Substitutions in a nanobody designed against TtgV

TtgV is an HTH-type transcriptional regulator from Pseudomonas putida, and its IclR-ED domain served as the target. The site comprised a strand and neighbouring loops that offered backbone hydrogen bonds, a hydrophobic patch and two arginines.

Target sequence: ILSLVKPYLRSLAEELDESVCLASLAGDKIYVLDRIVSERELRVVFPIGINVPAAATAAGKVLLAALPDETLQAALGEQLPVLTSNTLGRKALVKQLSEVRQSGVASDLDEHIDGVCSFATLLDTYLGYYSLAIVMPSSRASKQSDLIKKALLQSKLNIERAIGR

Starting nanobody: EVQLVESGGGLVQPGGSLRLSCAASGFTISTYTMGWFRQAPGQEREFVALISSNGGDTDYSDSAKGRFTISRDNAKNTVYLQMNSLKPEDTGVYFCAAIPWFFQSRSAPSYQYWGQGTQVTVSS

Backbone model:
């Protein structure tokens, strides 16, 4: 999967000049499989091999939204983590996941880490489900969110045309 | 109290090697990106190297690439800089610094915690 997707990760990072990551879901966490680091002086980077809670990240939300309802409830468990004052509760999260299923994009607005935002879309490939995400400082996110979502959806289309299910 | 304490500096001939250590106390480095910077007299602090919290990412200045290696031992709360093929231009005070794990930066003002530095002198 990594060699097949890497050129698209590079292209997206060049377009947006923010860090791009590819992740997968295992249980209640996402795992960063690969990333392209921004060339900005100060950059948000989730290193390869890091794992983070799925319910509070955009990458996690798109992967959770792809689960059947029964599987989703099992993956969420009884208690969701509370990581910042913006972390969603279960009811708000489940509602947002429904919106993610329709729009194809998810956002994490200071929900995982104060000062950090992320945006993601789902990759439905013949090798399985992956997330394609942009991670950035919140100070740079508010005016770019529509541009970022559009770029993610375009990258999703290109990748799925090449290796889609 | 948060402290970063560098050690391992000294006088070395050109072509020689030194290994710097930076021991942290008052916090755990496991949730931080760690960096090394250096400062020659009358100059600004210059980026040398950084390493991500899990060791998965490293970055080096052009002058350090191929000669220096940054590493970390989170169990010992310590970060290292192995310096090989040292040149007189490498002379300066070397500082260890920390920034939260989700950031990486070559810019000294971005870093939150700093050590007091260790002197490295490369001279014949």

All structures and binding effects described here were computed rather than measured. Numbering is sequential along each chain and follows no antibody scheme, and all substitutions were in the binder.

In the starting design, which was the first running best, CDR3 residues Phe102 and Gln104 formed backbone hydrogen bonds with target Val45 and Arg43, while Trp101, Phe102 and Phe103 of the same loop covered the hydrophobic patch. In CDR2, Asp57 and Asp59 formed salt bridges with target Arg35 and Arg43, respectively.

1. Asp59Glu underperformed the starting design in silico. The longer acid still paired with target Arg43, but binder Phe102 shifted from target Ile113 and Val116 to Val44, and binder Ser105 lost its hydrogen bond to the target Glu41 backbone. New packing elsewhere in CDR3 apparently did not compensate.

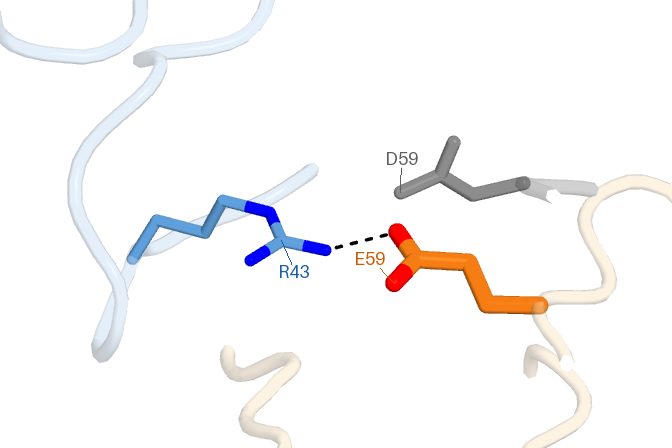
Asp59Glu beside target Arg43, with the old side chain in gray, the new in orange and target residues in blue. Each close-up shows one of several predicted models, with close polar atoms joined by dashes; a bond that most other predictions lack is treated as absent in the text.

2. Thr31Gly/Phe102Tyr had a slightly positive predicted effect and became the running best. Position 31 in CDR1 made no steady contact in either form. Tyr102 preserved the backbone bond and the packing against target Phe46, Ile113 and Val116, while binder Trp101 reached target Val52. The patch seemed to accept the added hydroxyl, although neither substitution could be credited alone.

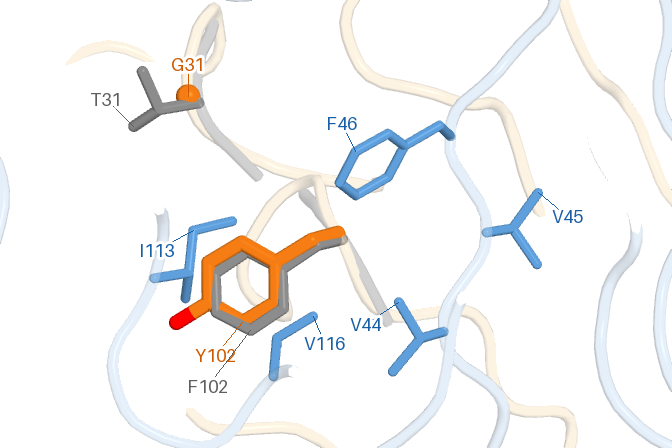
Thr31Gly/Phe102Tyr with target Val44, Val45, Phe46, Ile113 and Val116.

3. With Ser52Val/Gly56Leu/Ser105Arg, the modelled interaction became far weaker, and the binder could not be placed reliably. Previously, Ser52 had rested on target Pro47, Gly56 had grazed target Ile48, and Ser105 had bonded to the target Glu41 backbone. All three grew larger, so crowding was plausible at any of them.

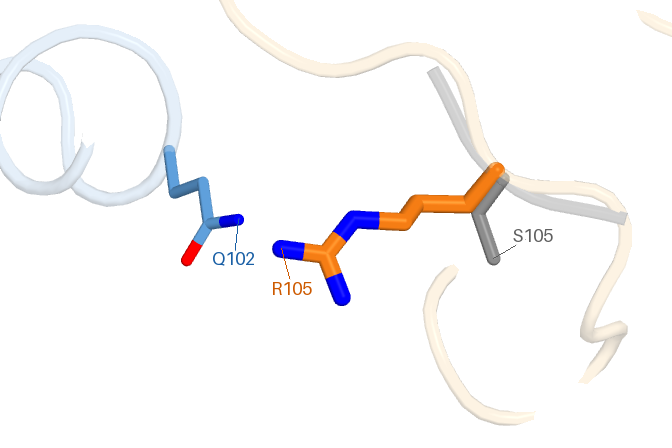
Ser105Arg near target Gln102, with the old binder superposed on the new pose.

4. Asn54Lys/Asp57Trp/Ser105His underperformed severely in silico and gave no dependable pose. It replaced the side chains that bonded to the backbone of target Ile48 and Glu41, along with the acid paired with target Arg35. Their combined loss probably left the hydrophobic core without enough polar support.

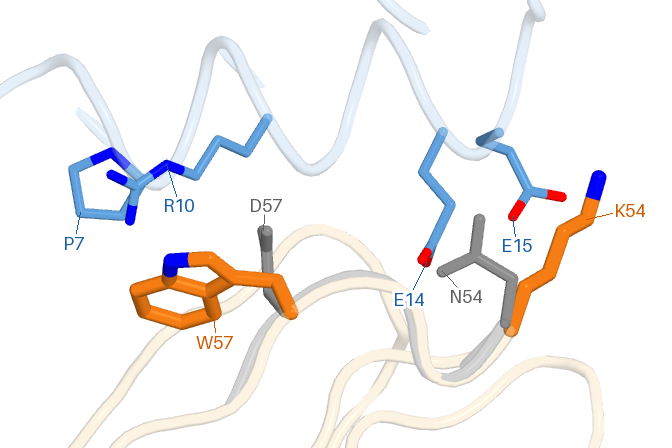
Asn54Lys and Asp57Trp near target Pro7, Arg10, Glu14 and Glu15, with the old binder superposed on the new pose.

5. The predicted effect of Ser52Tyr was strongly negative, and the binding mode became uncertain. This CDR2 serine had lain directly against target Pro47, where there was probably no room for an aromatic ring.

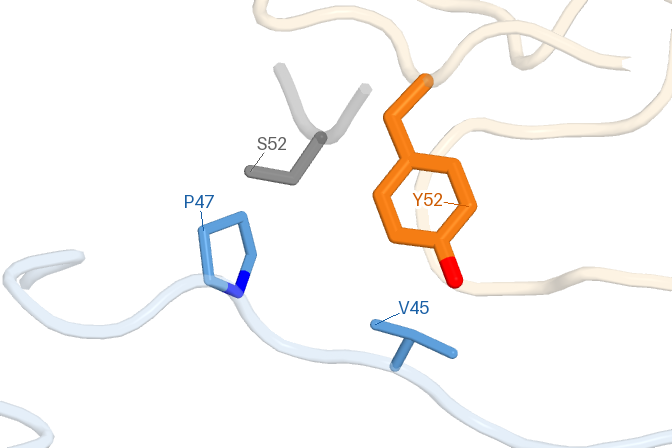
Ser52Tyr with target Val45 and Pro47.

6. Gly56Tyr/Ser107Tyr left the modelled interaction essentially unchanged and was not retained. Tyr56 packed against target Ile48, which glycine had only brushed, but Tyr107 gave up the serine's hydrogen bond to target Glu41, and binder Trp101 lost target Ile113. The gain and losses may have cancelled.

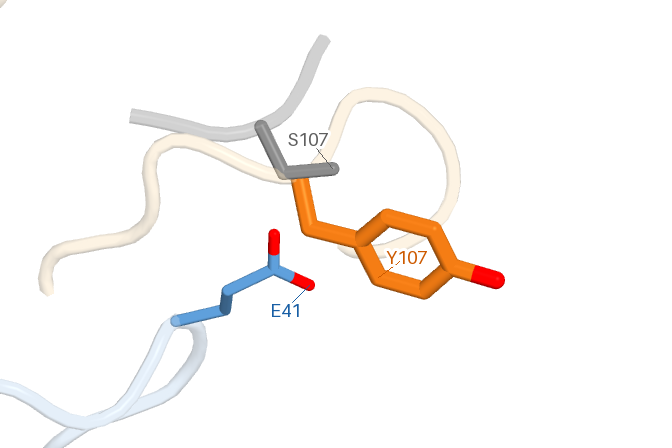
Ser107Tyr beside target Glu41.

7. Asp59Ser/Phe103Thr/Gln104Val had a large negative predicted effect, with no reliable complex emerging. It removed the acid facing target Arg43, the ring covering target Leu42 and Val44, and the glutamine lying along target Arg43 and Val45. The costs of lost charge and lost packing could not be separated.

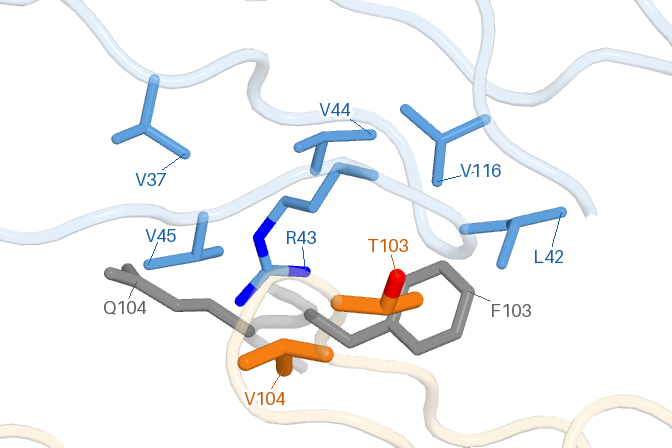
Phe103Thr and Gln104Val with target Leu42, Arg43, Val44 and Val45.

8. Asp57Gln weakened the modelled interaction. The salt bridge to target Arg35 became a hydrogen bond from a neutral amide, and CDR2 lost its packing on target Pro47 and its bond to target Ile48. Additional CDR3 contacts did not make up the difference, suggesting that the charge mattered.

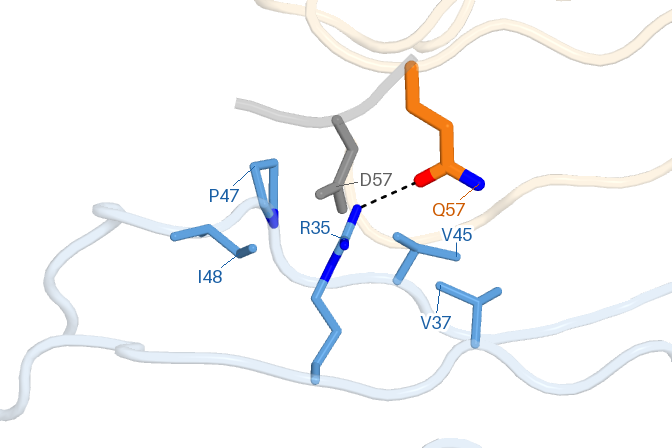
Asp57Gln with target Arg35, Pro47 and Ile48.

9. Ser107Ala underperformed the running best in silico. Lacking a hydroxyl, alanine could not keep the hydrogen bond to target Glu41. CDR2 also loosened, losing the salt bridge to target Arg35. Since design 6 had shed the same hydrogen bond without net cost, this more distant change may have contributed.

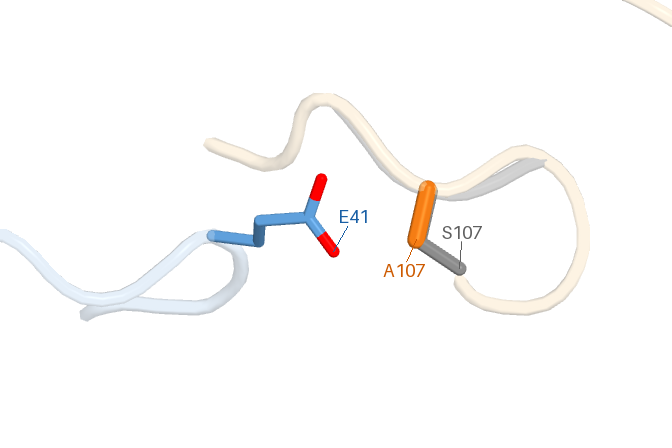
Ser107Ala beside target Glu41, with the old binder superposed on the new pose.

10. Ser110Asp narrowly outperformed the running best in silico and replaced it. Both side chains only skimmed target Leu42, but binder Gln104 gained a further hydrogen bond to target Arg43, while binder Trp101 lost target Val52 and His112. Any benefit therefore appeared indirect.

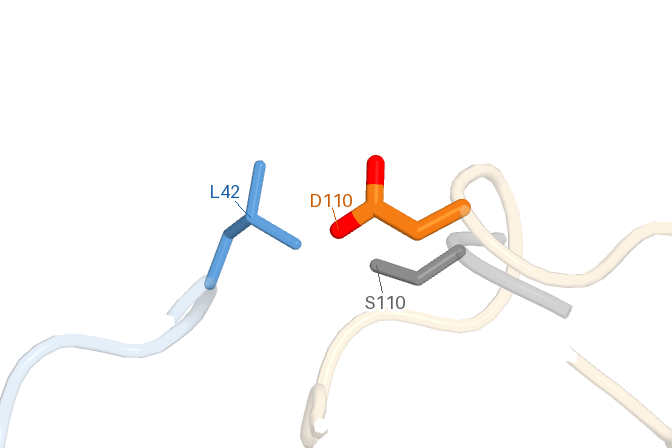
Ser110Asp beside target Leu42.

11. For Asp57Ser/Trp101Tyr/Asp110Glu, the predicted effect was negative. Ser57 could not form the salt bridge to target Arg35, and the smaller ring of Tyr101 kept target Phe46, Pro47 and Ile50 but no longer reached Ile113. These losses presumably outweighed the new packing of Glu110 against target Leu42.

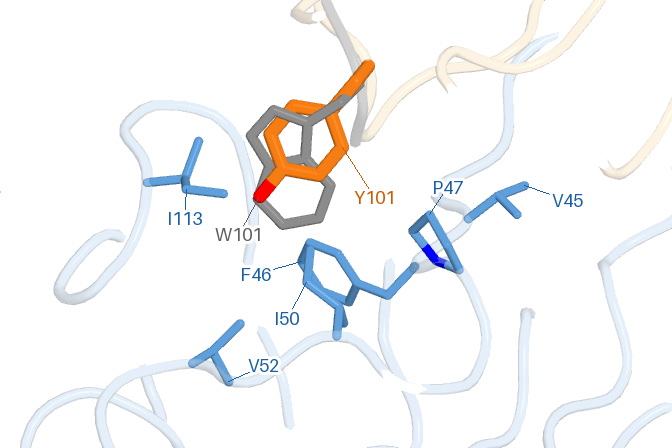
Trp101Tyr with target Phe46, Pro47, Ile50 and Ile113.

12. The modelled interaction became weaker with Asp57Ile/Gln104Asn. Nonpolar Ile57 made only glancing contact with target Arg35. Asn104 retained the backbone pairing and packing, but the shorter amide lost the additional hydrogen bond to target Arg43. Both arginines were thus less well engaged.

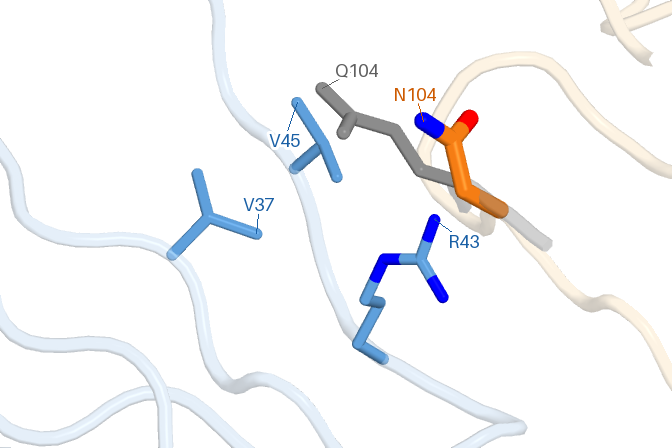
Gln104Asn with target Val37, Arg43 and Val45.

13. Gln104Val on its own underperformed in silico. Valine maintained the backbone bond and packed against target Arg43 and Val45, but had no polar group for the further hydrogen bond to the arginine. Glutamine therefore seemed to contribute through its amide as well as its shape.

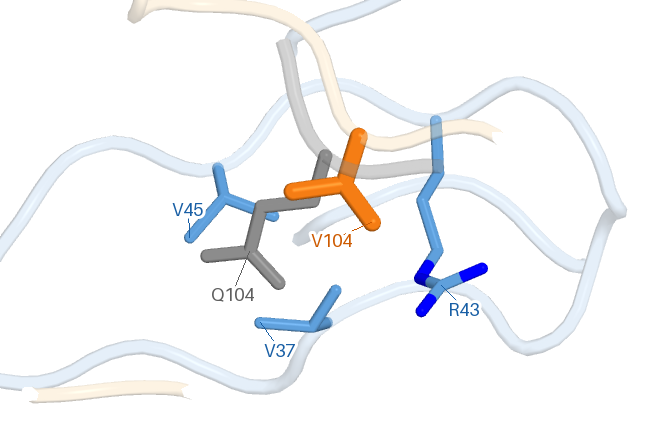
Gln104Val with target Val37, Arg43 and Val45.

14. Phe103Asp made the modelled interaction far weaker and left no trustworthy pose. The ring had covered target Leu42 and Val44. A short carboxylate would both forfeit that packing and be costly to bury against nonpolar side chains, which probably accounted for the result.

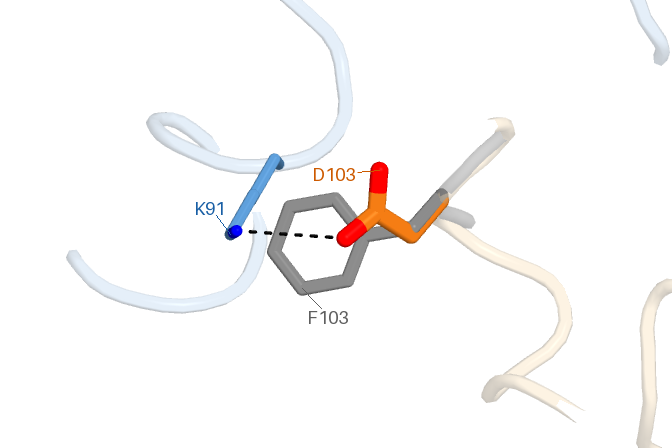
Phe103Asp near target Lys91, with the old binder superposed on the new pose.

15. Thr28Ser/Asn54Asp/Gln112Glu outperformed the running best by a wide margin in silico and was carried forward. Positions 28 in CDR1 and 112 in CDR3 had no steady target contact before or after, and position 54 stayed at the fringe, near target Pro47. Binder Asp110 settled against target Leu42, but the contacts did not explain so large a gain. Added negative charge may have suited the site's arginines, although no substitution was tested separately.

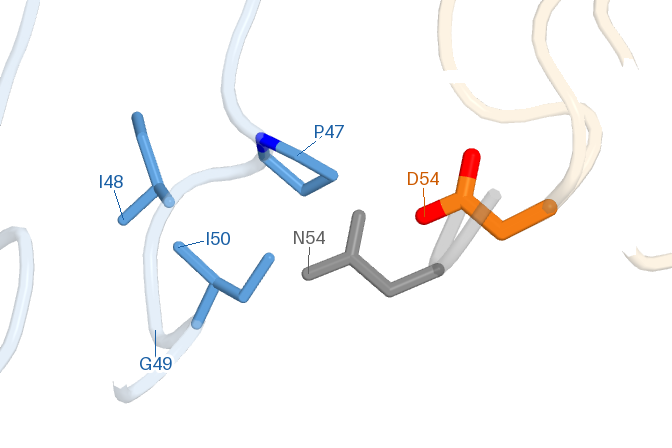
Asn54Asp with target Pro47, Ile48, Gly49 and Ile50.

16. The predicted effect of Asp57Phe/Ser107His was strongly negative. Phe57 lost the salt bridge to target Arg35 and merely brushed target Arg43, while position 107 remained in marginal contact with target Glu41. Binder Trp101 also left target Pro47, and binder Ser105 lost its hydrogen bond. Given design 8, removal of the acid was a likely contributor.

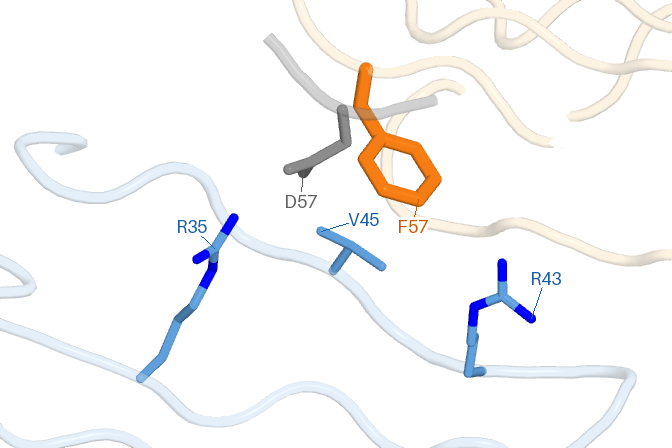
Asp57Phe with target Arg35, Arg43 and Val45.

17. Asp59Glu made the modelled interaction slightly stronger and gave the new running best. The salt bridge to target Arg43 persisted, and binder Arg106 gained a hydrogen bond to the backbone of target Glu39. The CDR3 losses that accompanied this substitution in design 1 did not recur, so the preferred length of the acid appeared to depend on the surrounding sequence.

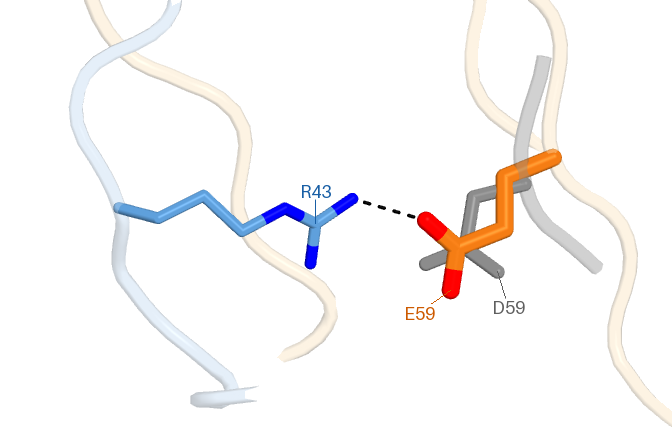
Asp59Glu beside target Arg43.

18. Leu50Gln/Tyr102Ile/Asp110Met underperformed heavily in silico. Locally, little was lost: Gln50 remained at the edge of target Arg43, Ile102 kept the tyrosine's contacts and added target Val44, and Met110 still lay against target Leu42. Elsewhere, despite some new packing, binder Asp57, Trp101 and Arg106 parted from target Arg35, Phe46 and Glu39, respectively. Removing the ring or the charge may have shifted the interface, but no single cause was isolated.

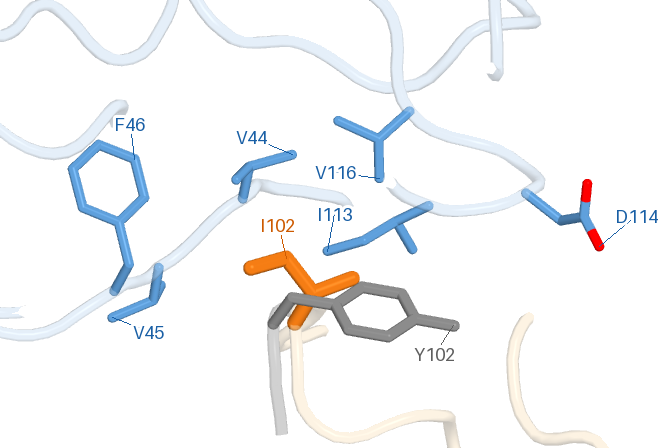
Tyr102Ile with target Val44, Val45, Phe46, Ile113 and Val116.

19. Ser105Arg had a large negative predicted effect, and no well-defined pose remained. The serine had bonded to the target Glu41 backbone while tucked against target Leu42. A long cationic side chain probably did not fit there and may have been repelled by target Arg43. This substitution might also have been sufficient to disrupt design 3.

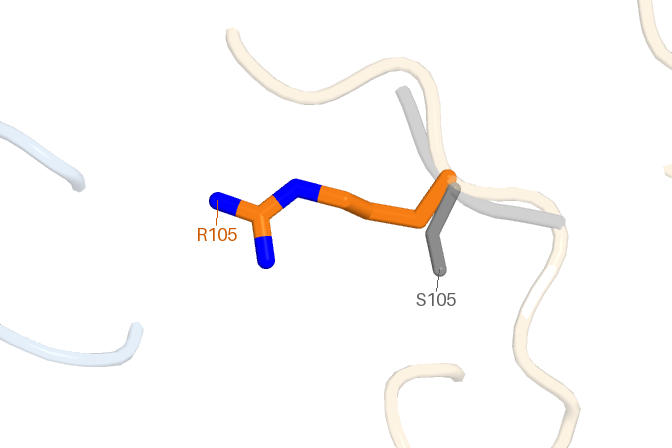
Ser105Arg, with the old binder superposed on the new pose.

Design 17 was the best overall and far outperformed the starting nanobody in silico, with a confidently predicted interface. It carried Thr28Ser/Thr31Gly/Asn54Asp/Asp59Glu/Phe102Tyr/Ser110Asp/Gln112Glu.

Final sequence: EVQLVESGGGLVQPGGSLRLSCAASGFSISGYTMGWFRQAPGQEREFVALISSDGGDTEYSDSAKGRFTISRDNAKNTVYLQMNSLKPEDTGVYFCAAIPWYFQSRSAPDYEYWGQGTQVTVSS

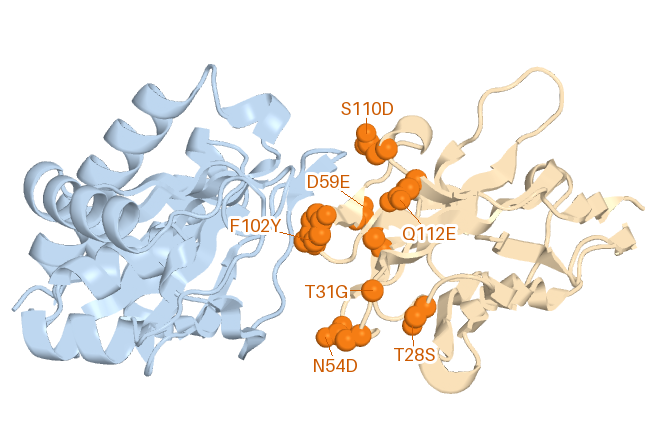
The final complex, with the target in pale blue, the binder in pale orange and side chains that differ from the start as orange spheres.

Taken together, the predictions favoured a binder whose CDR3 paired with the backbone of target Glu41, Arg43 and Val45 and presented aromatic rings to the hydrophobic patch. Binder Trp101 covered target Phe46 and Ile50, tyrosine or phenylalanine at 102 met target Phe46, Ile113 and Val116, and binder Phe103 covered target Leu42 and Val44, although only position 103 was tested alone. The loop was best continued by glutamine at 104, to bond with target Arg43, and a small polar residue at 105. In CDR2, the predictions favoured aspartate at 57 for target Arg35 and an acid at 59 for target Arg43. Further acidic residues at the periphery accompanied predicted gains, for reasons that remained uncertain. The changes to avoid were loss of the charge at binder position 57, a bulky residue at 52 or 105, a carboxylate at 103, a shorter side chain at 104 and alanine at 107.